Designing a minibinder for a bacterial GIY-YIG domain-containing protein

The target is a GIY-YIG domain-containing protein from bacteria.

Target sequence: MATRKPRWWVYVLRCADDTLYTGVTTDLTRRVKQHNAGTAAKYTRSRGPVELVYREAAKGHGPALRREAAIKKLPRRDKLKLGTTEN

Starting binder sequence: QLIIIILSYSKGGGRMSLNITVSLNASRKEFEEAIYEIAMFLDEVSAQFERDPESDKFFMSASKILESLEELAEAQ

Folding the sequences together gives this model.
Amino acid sequence: MATRKPRWWVYVLRCADDTLYTGVTTDLTRRVKQHNAGTAAKYTRSRGPVELVYREAAKGHGPALRREAAIKKLPRRDKLKLGTTEN
Amino acid sequence: QLIIIILSYSKGGGRMSLNITVSLNASRKEFEEAIYEIAMFLDEVSAQFERDPESDKFFMSASKILESLEELAEAQ
């Protein structure tokens, strides 16, 4: 049974220089591949390879954008704690 | 009666645009296909452009368009 509703994800990547990148997408696998292939955000192109360390489903594009913004404002320590929490 | 949706974003040397036309009386499936296509487009824009206040405004406006289409789909 195919879903007709797009699923939105908020995600966090760890870059090779140990910095963190936060984004939203409808396809985590494709987006991570794009980051690692250098065909996504400029920030990650110079900091590859990247590793997905956190993902969270959102109930729509608007909620995903708001959650992304909230995560971006967190101190680094709190962003890292997201990746250690069981989902 | 037709709904014409034009989403366009450009910054620096990059530009992306999407044009979608759907009938106001379209089936739920037709609205859901439009919603999916817009979502895929917004996902790719988010991959290609940095986030800043200007792009945030674009994405929030586009999200409201998606929400409106979802309401139309549910009304069918």

Every structure and every verdict on binding here comes from computed predictions, and none has been measured.

1. Compared with the starting design, does L66A improve predicted binding? No, predicted binding declines. Leu66, in the binder's second helix, rests against the target's His61, while the shorter alanine makes no lasting contact. Binder Ser63 also loses its hydrogen bond to His61, so the leucine probably helps seat this helix.

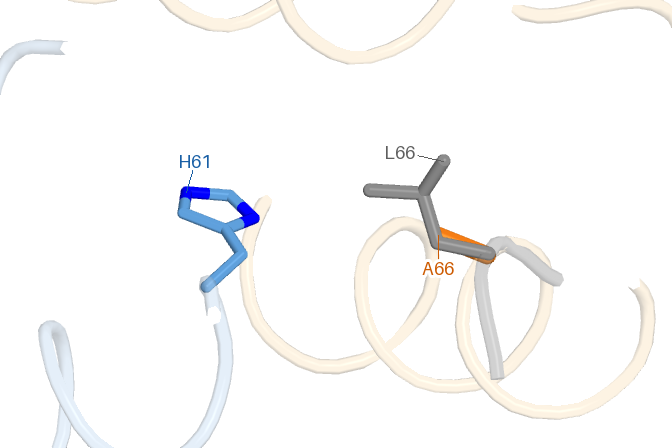
L66A is shown near target His61, with the old side chain in gray, the new one in orange and target residues in blue. Each close-up shows one of several predicted models, with close polar atoms joined by dashes; only those that persist from model to model count as bonds in the text.

2. What does M40Y do to predicted affinity? It leaves it about the same. In the binder's first helix, Met40 lies against target Thr26, whereas tyrosine lies against Arg30. Binder Tyr36 gains contacts with target Thr3 and Lys5, but binder Ala47 parts from target Arg31. The gains and losses may cancel.

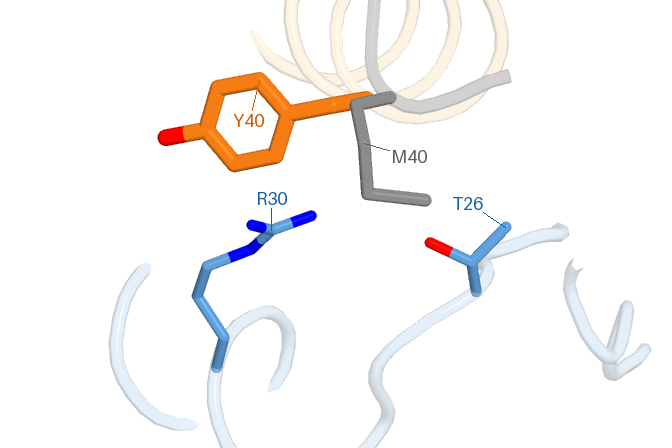
M40Y is shown with target Thr26 and Arg30.

3. Does A47V make the binder bind better in the prediction? No, predicted binding hardly moves. Ala47, late in the first helix, touches target Arg31 and forms a backbone hydrogen bond with target Ala41. Valine keeps the Arg31 contact and loses the bond, apparently at little cost.

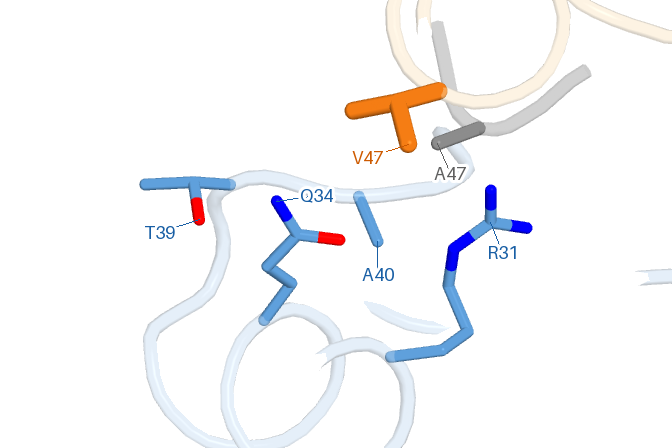
A47V is shown with target Arg31, Gln34, Thr39 and Ala40.

4. Against the best design so far, does E44N+R51H improve computed binding? No, computed binding is on a par. Glu44, in the first helix, forms a salt bridge with target Arg31 and a hydrogen bond with Gln34, while asparagine only grazes Arg31. In the binder's loop, Arg51 pairs with target Glu68 but sits near the positive Lys72. Histidine touches and hydrogen-bonds to Glu68 without that repulsion. Either both changes are mild or one offsets the other.

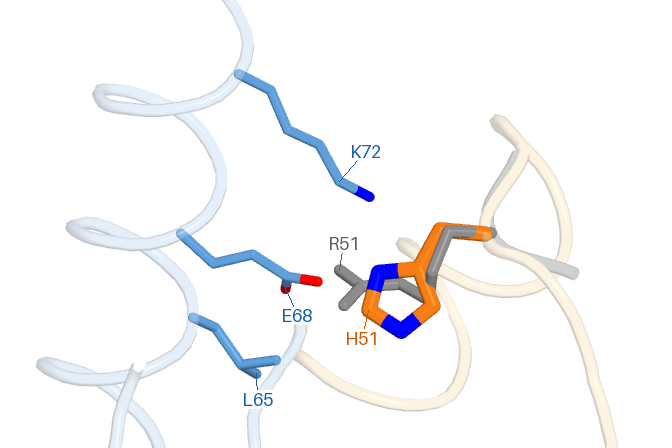
R51H is shown with target Leu65, Glu68 and Lys72.

5. How does Y36F affect expected affinity? Expected affinity is essentially unchanged. Tyr36, in the first helix, just brushes Arg4 and Pro6 in the target's N-terminal loop. Phenylalanine settles more closely against both, and binder Glu50 gains contact with target Lys42. The hydroxyl seems dispensable.

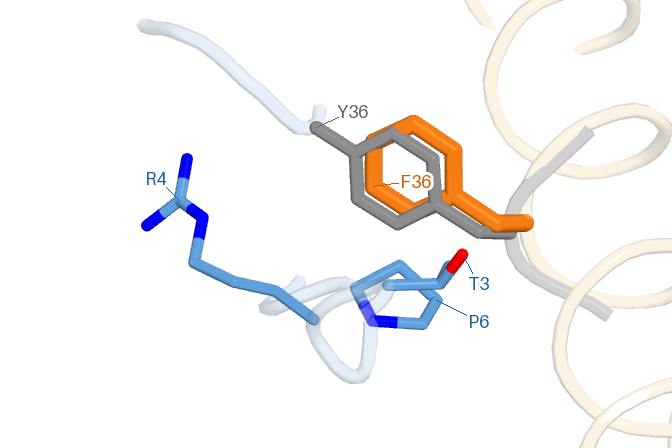
Y36F is shown with target Thr3, Arg4 and Pro6.

6. Is Y36K+R51N predicted to bind the target better? No, it is predicted to bind worse. Lys36 only skims target Pro6 and brings positive charge toward an already basic loop. Asn51 replaces the salt bridge to target Glu68 with a hydrogen bond, and binder Met40 leaves target Thr26. New contacts with target Tyr43 and Gly62 do not compensate, and either change could be responsible.

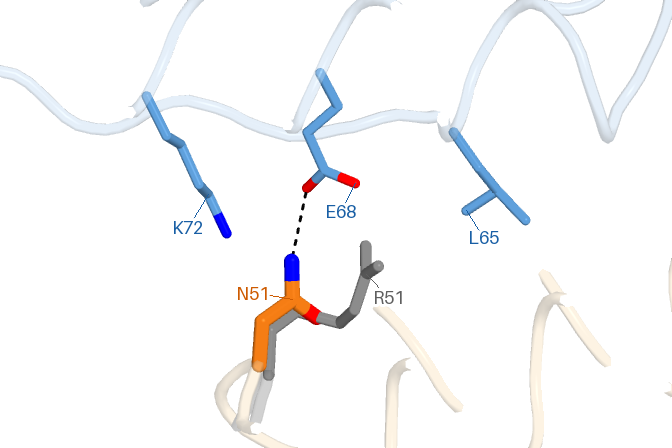
R51N is shown with target Leu65, Glu68 and Lys72.

7. Relative to the best design so far, does D43L+E44L improve modelled binding? No, modelled binding falls sharply. Asp43, in the first helix, hydrogen-bonds to target Thr25 and Thr26 and forms salt bridges with Arg30 and Arg31, and binder Glu44 also pairs with Arg31. Leucine side chains can do none of this, which plausibly explains why the variant cannot be placed reliably on the target.

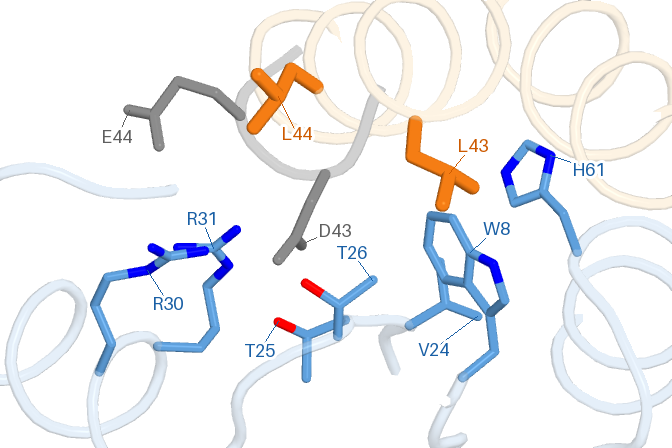
D43L+E44L is laid onto the earlier design's pose, near target Thr25, Thr26, Arg30 and Arg31.

8. What does D43N do to predicted affinity? It reduces it greatly. Asparagine is close to aspartate in shape and still hydrogen-bonds to target Thr25 and Thr26. However, the salt bridges to Arg30 and Arg31 disappear, as do the backbone bond to Arg31 and its contact with binder Ala47. This points to the negative charge as the vital feature.

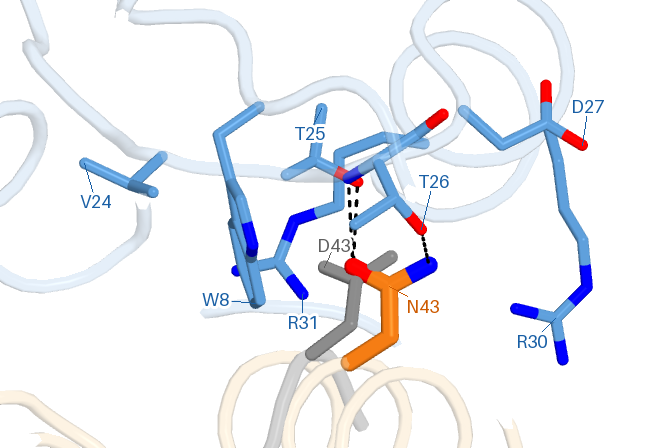
D43N is shown with target Thr25, Thr26, Arg30 and Arg31.

9. Does L42Y+E44Q strengthen binding in the model? No, modelled binding is far worse. Leu42, in the first helix, lightly touches target Trp8 and His61, where tyrosine may be too bulky. Gln44 lacks the charge that pairs with target Arg31. No dependable bound arrangement emerges, so neither change can be singled out, although the earlier tolerance of Asn44 casts suspicion on Tyr42.

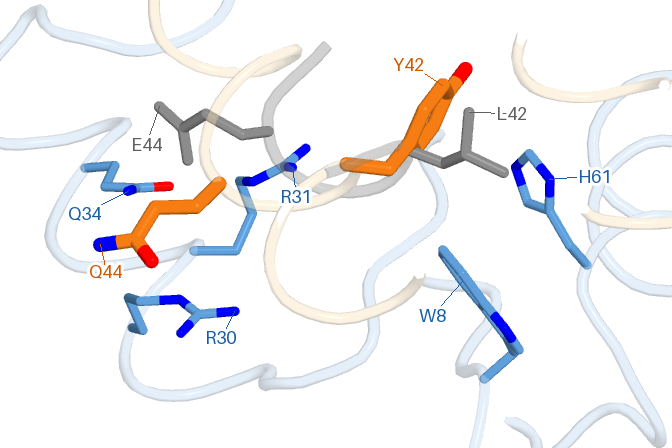
L42Y+E44Q is shown with target Trp8, Arg31, Gln34 and His61.

10. Compared with the best design so far, does A47L improve expected binding? No, expected binding is level. Leucine keeps the contact with target Arg31 and reaches Gln34 and Ala40, but gives up alanine's backbone bond to Ala41. As with valine, a larger nonpolar group seems to fit without adding much.

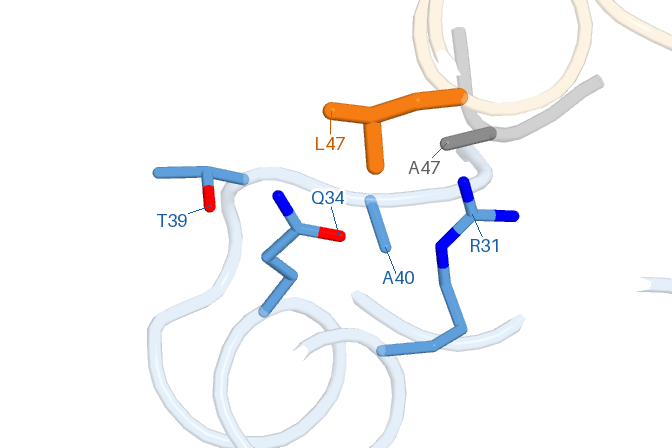
A47L is shown with target Arg31, Gln34, Thr39 and Ala40.

11. What is the effect of Y36T+L42K on computed affinity? Computed affinity drops steeply. Threonine removes the ring beside target Arg4 and Pro6, and lysine puts a charge where leucine sat near target Trp8 and His61. Confining a charge there could be costly, but the prediction finds no trustworthy placement and the effects cannot be separated.

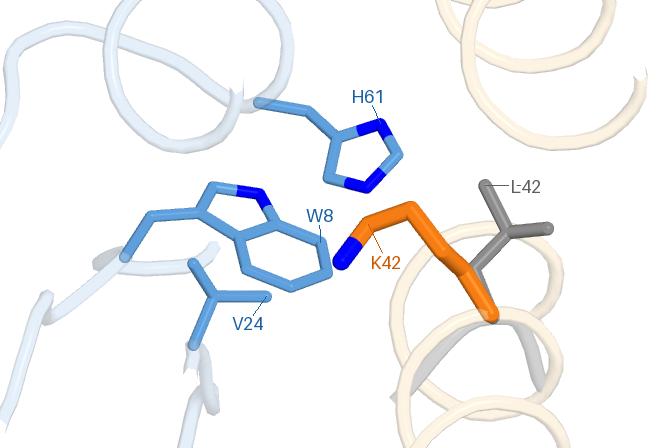
L42K is laid onto the earlier design's pose, near target Trp8, Val24 and His61.

12. Is F59Y expected to bind better? No, it is expected to bind much worse. Phe59, in the second helix, nestles against target His61 and Leu65. Tyrosine keeps these contacts and adds a hydrogen bond to His61, yet binder Arg51 loses its salt bridge to target Glu68, and binder Ala47 loses touch with target Arg31. Making room for the hydroxyl may shift the binder unfavorably.

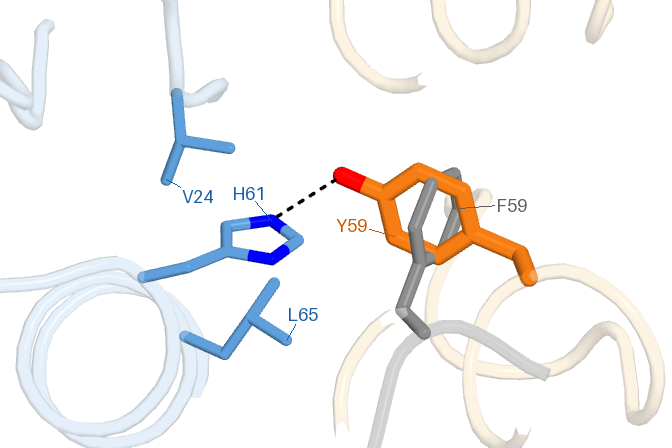
F59Y is shown with target Val24, His61 and Leu65.

13. Against the best design so far, does Y36F+F59L improve predicted binding? Yes, predicted binding improves, and both changes are carried forward. Phe36 makes no persistent target contact here. Leu59 retains the contacts with target His61 and Leu65, and binder Ser63 gains a hydrogen bond to the backbone of target Gly62. Since Y36F alone made little difference, the smaller leucine may be letting the second helix seat better, though it is not tested alone.

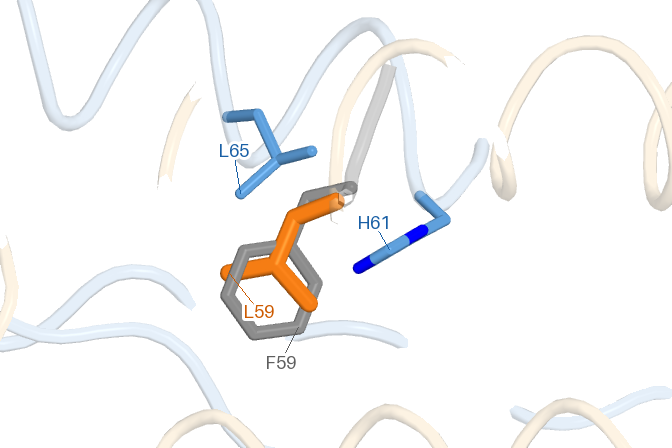
F59L is shown with target His61 and Leu65.

14. What does L42N do to modelled affinity? It lowers modelled affinity severely. Leu42 now lies against target His61. Asparagine touches Trp8 and His61 and hydrogen-bonds to the latter, but binder Ser63 loses its bonds to target His61 and Gly62. Despite added contacts elsewhere, a polar group seems poorly suited to this spot between the target's rings.

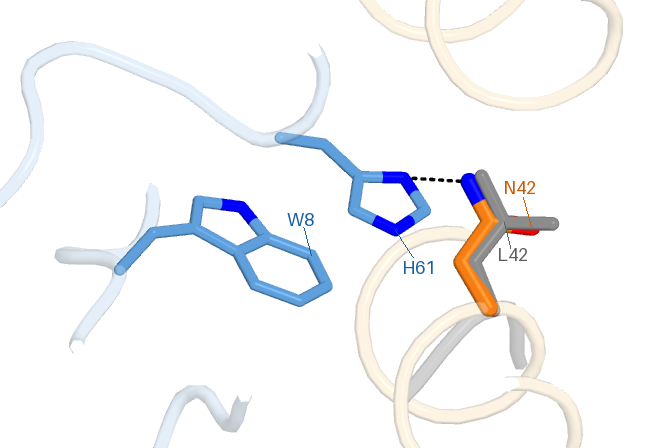
L42N is shown with target Trp8 and His61.

15. Does D43W+A47Q give tighter predicted binding? No, predicted binding is much weaker. Tryptophan replaces the small acid that engages target Thr25, Thr26, Arg30 and Arg31, while glutamine replaces the alanine beside Arg31 and Ala41. The complex cannot be modelled with confidence. Given the result for D43N, losing Asp43 is a likely cause, though Gln47 may contribute.

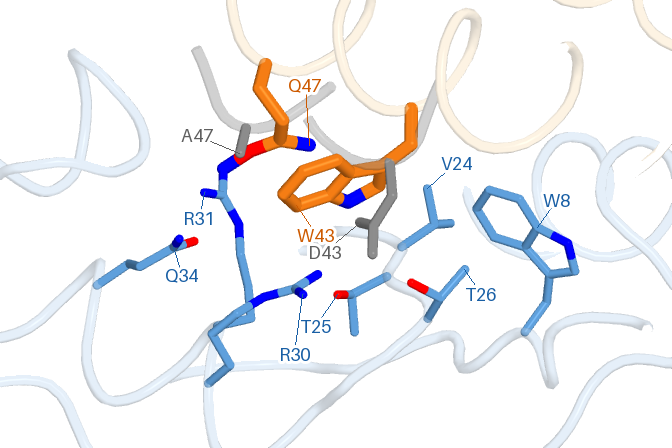
D43W+A47Q is shown with target Trp8, Thr25, Thr26, Arg30, Arg31 and Gln34.

16. Relative to the best design so far, does A39V+S46F improve computed binding? No, computed binding declines heavily. Both changes enlarge first-helix residues. Val39 adds target Thr26 to alanine's contacts with Pro6 and Trp8. Where Ser46 only grazed target Val24 and Arg31, phenylalanine presses on Trp8, Val24, His61 and Leu65. Binder Ile35, Leu42 and Asp43 lose their respective contacts with target Pro6, His61 and Trp8, suggesting that the added bulk props the helix away.

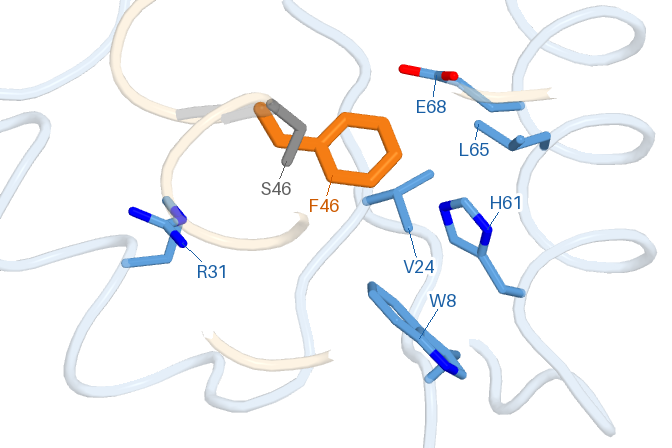
S46F is shown with target Trp8, Val24, His61 and Leu65.

17. How does S55T affect expected affinity? It raises expected affinity, and the change is carried forward. Neither serine nor threonine at this second-helix position stays in contact with the target. Elsewhere, binder Glu32 gains contacts with target Thr3 and Arg4, binder Phe36 meets Arg4, and binder Leu59 leaves target His61. The effect is presumably indirect, and the contacts do not show how it arises.

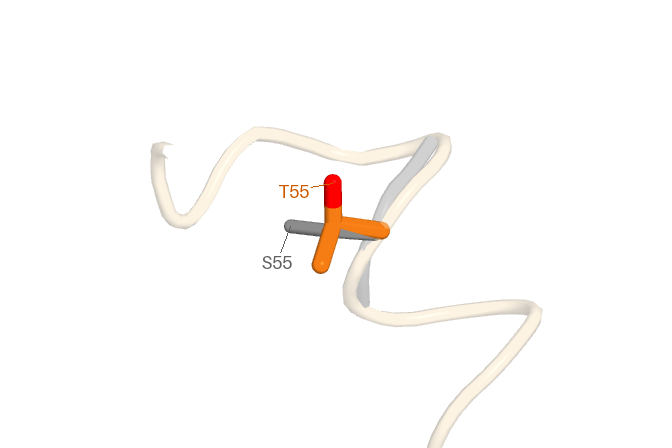
S55T is shown with no target residue close enough to draw.

18. Does M40Y, now alongside Phe36, Thr55 and Leu59, make the binder bind better in the prediction? No, predicted binding stays about the same. Met40 only brushes target Arg30 in this setting. Tyrosine lies against it, and binder Glu44 gains a salt bridge to the same arginine, but again the new contacts bring no clear benefit.

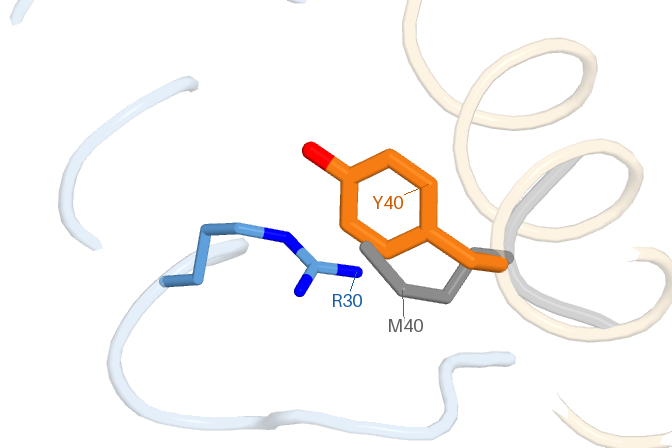
M40Y is shown with target Arg30.

19. Compared with the best design so far, does E44P improve modelled binding? No, modelled binding declines. Proline loses glutamate's salt bridge to target Arg31 and hydrogen bond to Gln34, and binder Glu32 and Phe36 lose some contact with the target's N-terminal loop. Asn44 gave up the same bonds in a design that held level, so proline's tendency to distort a helix may matter more, particularly next to binder Asp43.

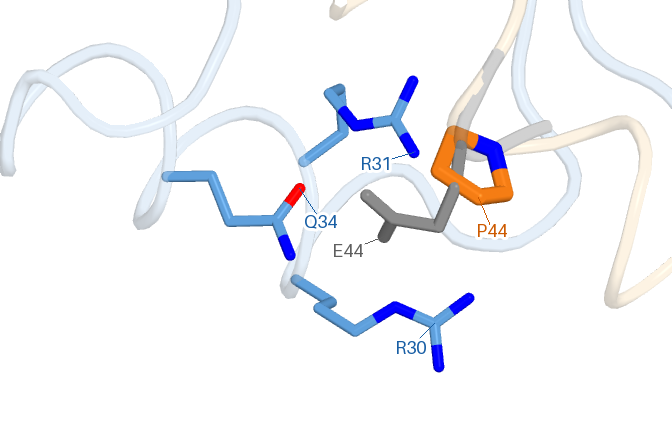
E44P is shown with target Arg30, Arg31 and Gln34.

The best design overall is design 17, which carries Y36F+S55T+F59L. It is predicted to bind better than the starting design, with a confidently modelled interface.

Final binder sequence: QLIIIILSYSKGGGRMSLNITVSLNASRKEFEEAIFEIAMFLDEVSAQFERDPETDKFLMSASKILESLEELAEAQ

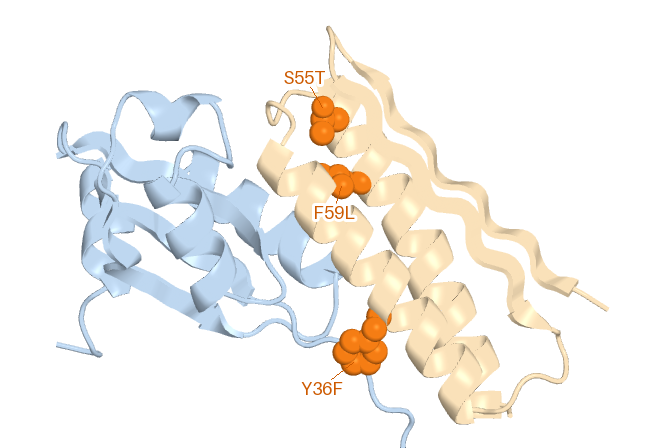
The whole final complex is shown with the target in pale blue, the binder in pale orange and the side chains that differ from the start as orange spheres.

Above all, the predictions favor a small, negatively charged side chain at binder position 43, where aspartate links target Thr25 and Thr26 with Arg30 and Arg31. They also favor nonpolar side chains of moderate size around target His61 and Leu65: leucine at binder positions 42 and 66, and leucine at 59, at least alongside Phe36. Binder Ser63 supplies hydrogen bonds to this patch. Small residues appear safest at binder positions 39 and 46, although these were only enlarged together, and threonine is favored at 55 for reasons that remain unclear.

There is more freedom at binder position 40 (methionine or tyrosine), 47 (alanine, valine or leucine) and 36 (either ring tested). Glu44 and Arg51 form salt bridges, but can be exchanged together for asparagine and histidine with little predicted effect. The predictions argue against removing the charge at 43, placing a polar group at 42, trimming 66 to alanine, putting tyrosine at 59 or proline at 44, and crowding the first helix against target Trp8.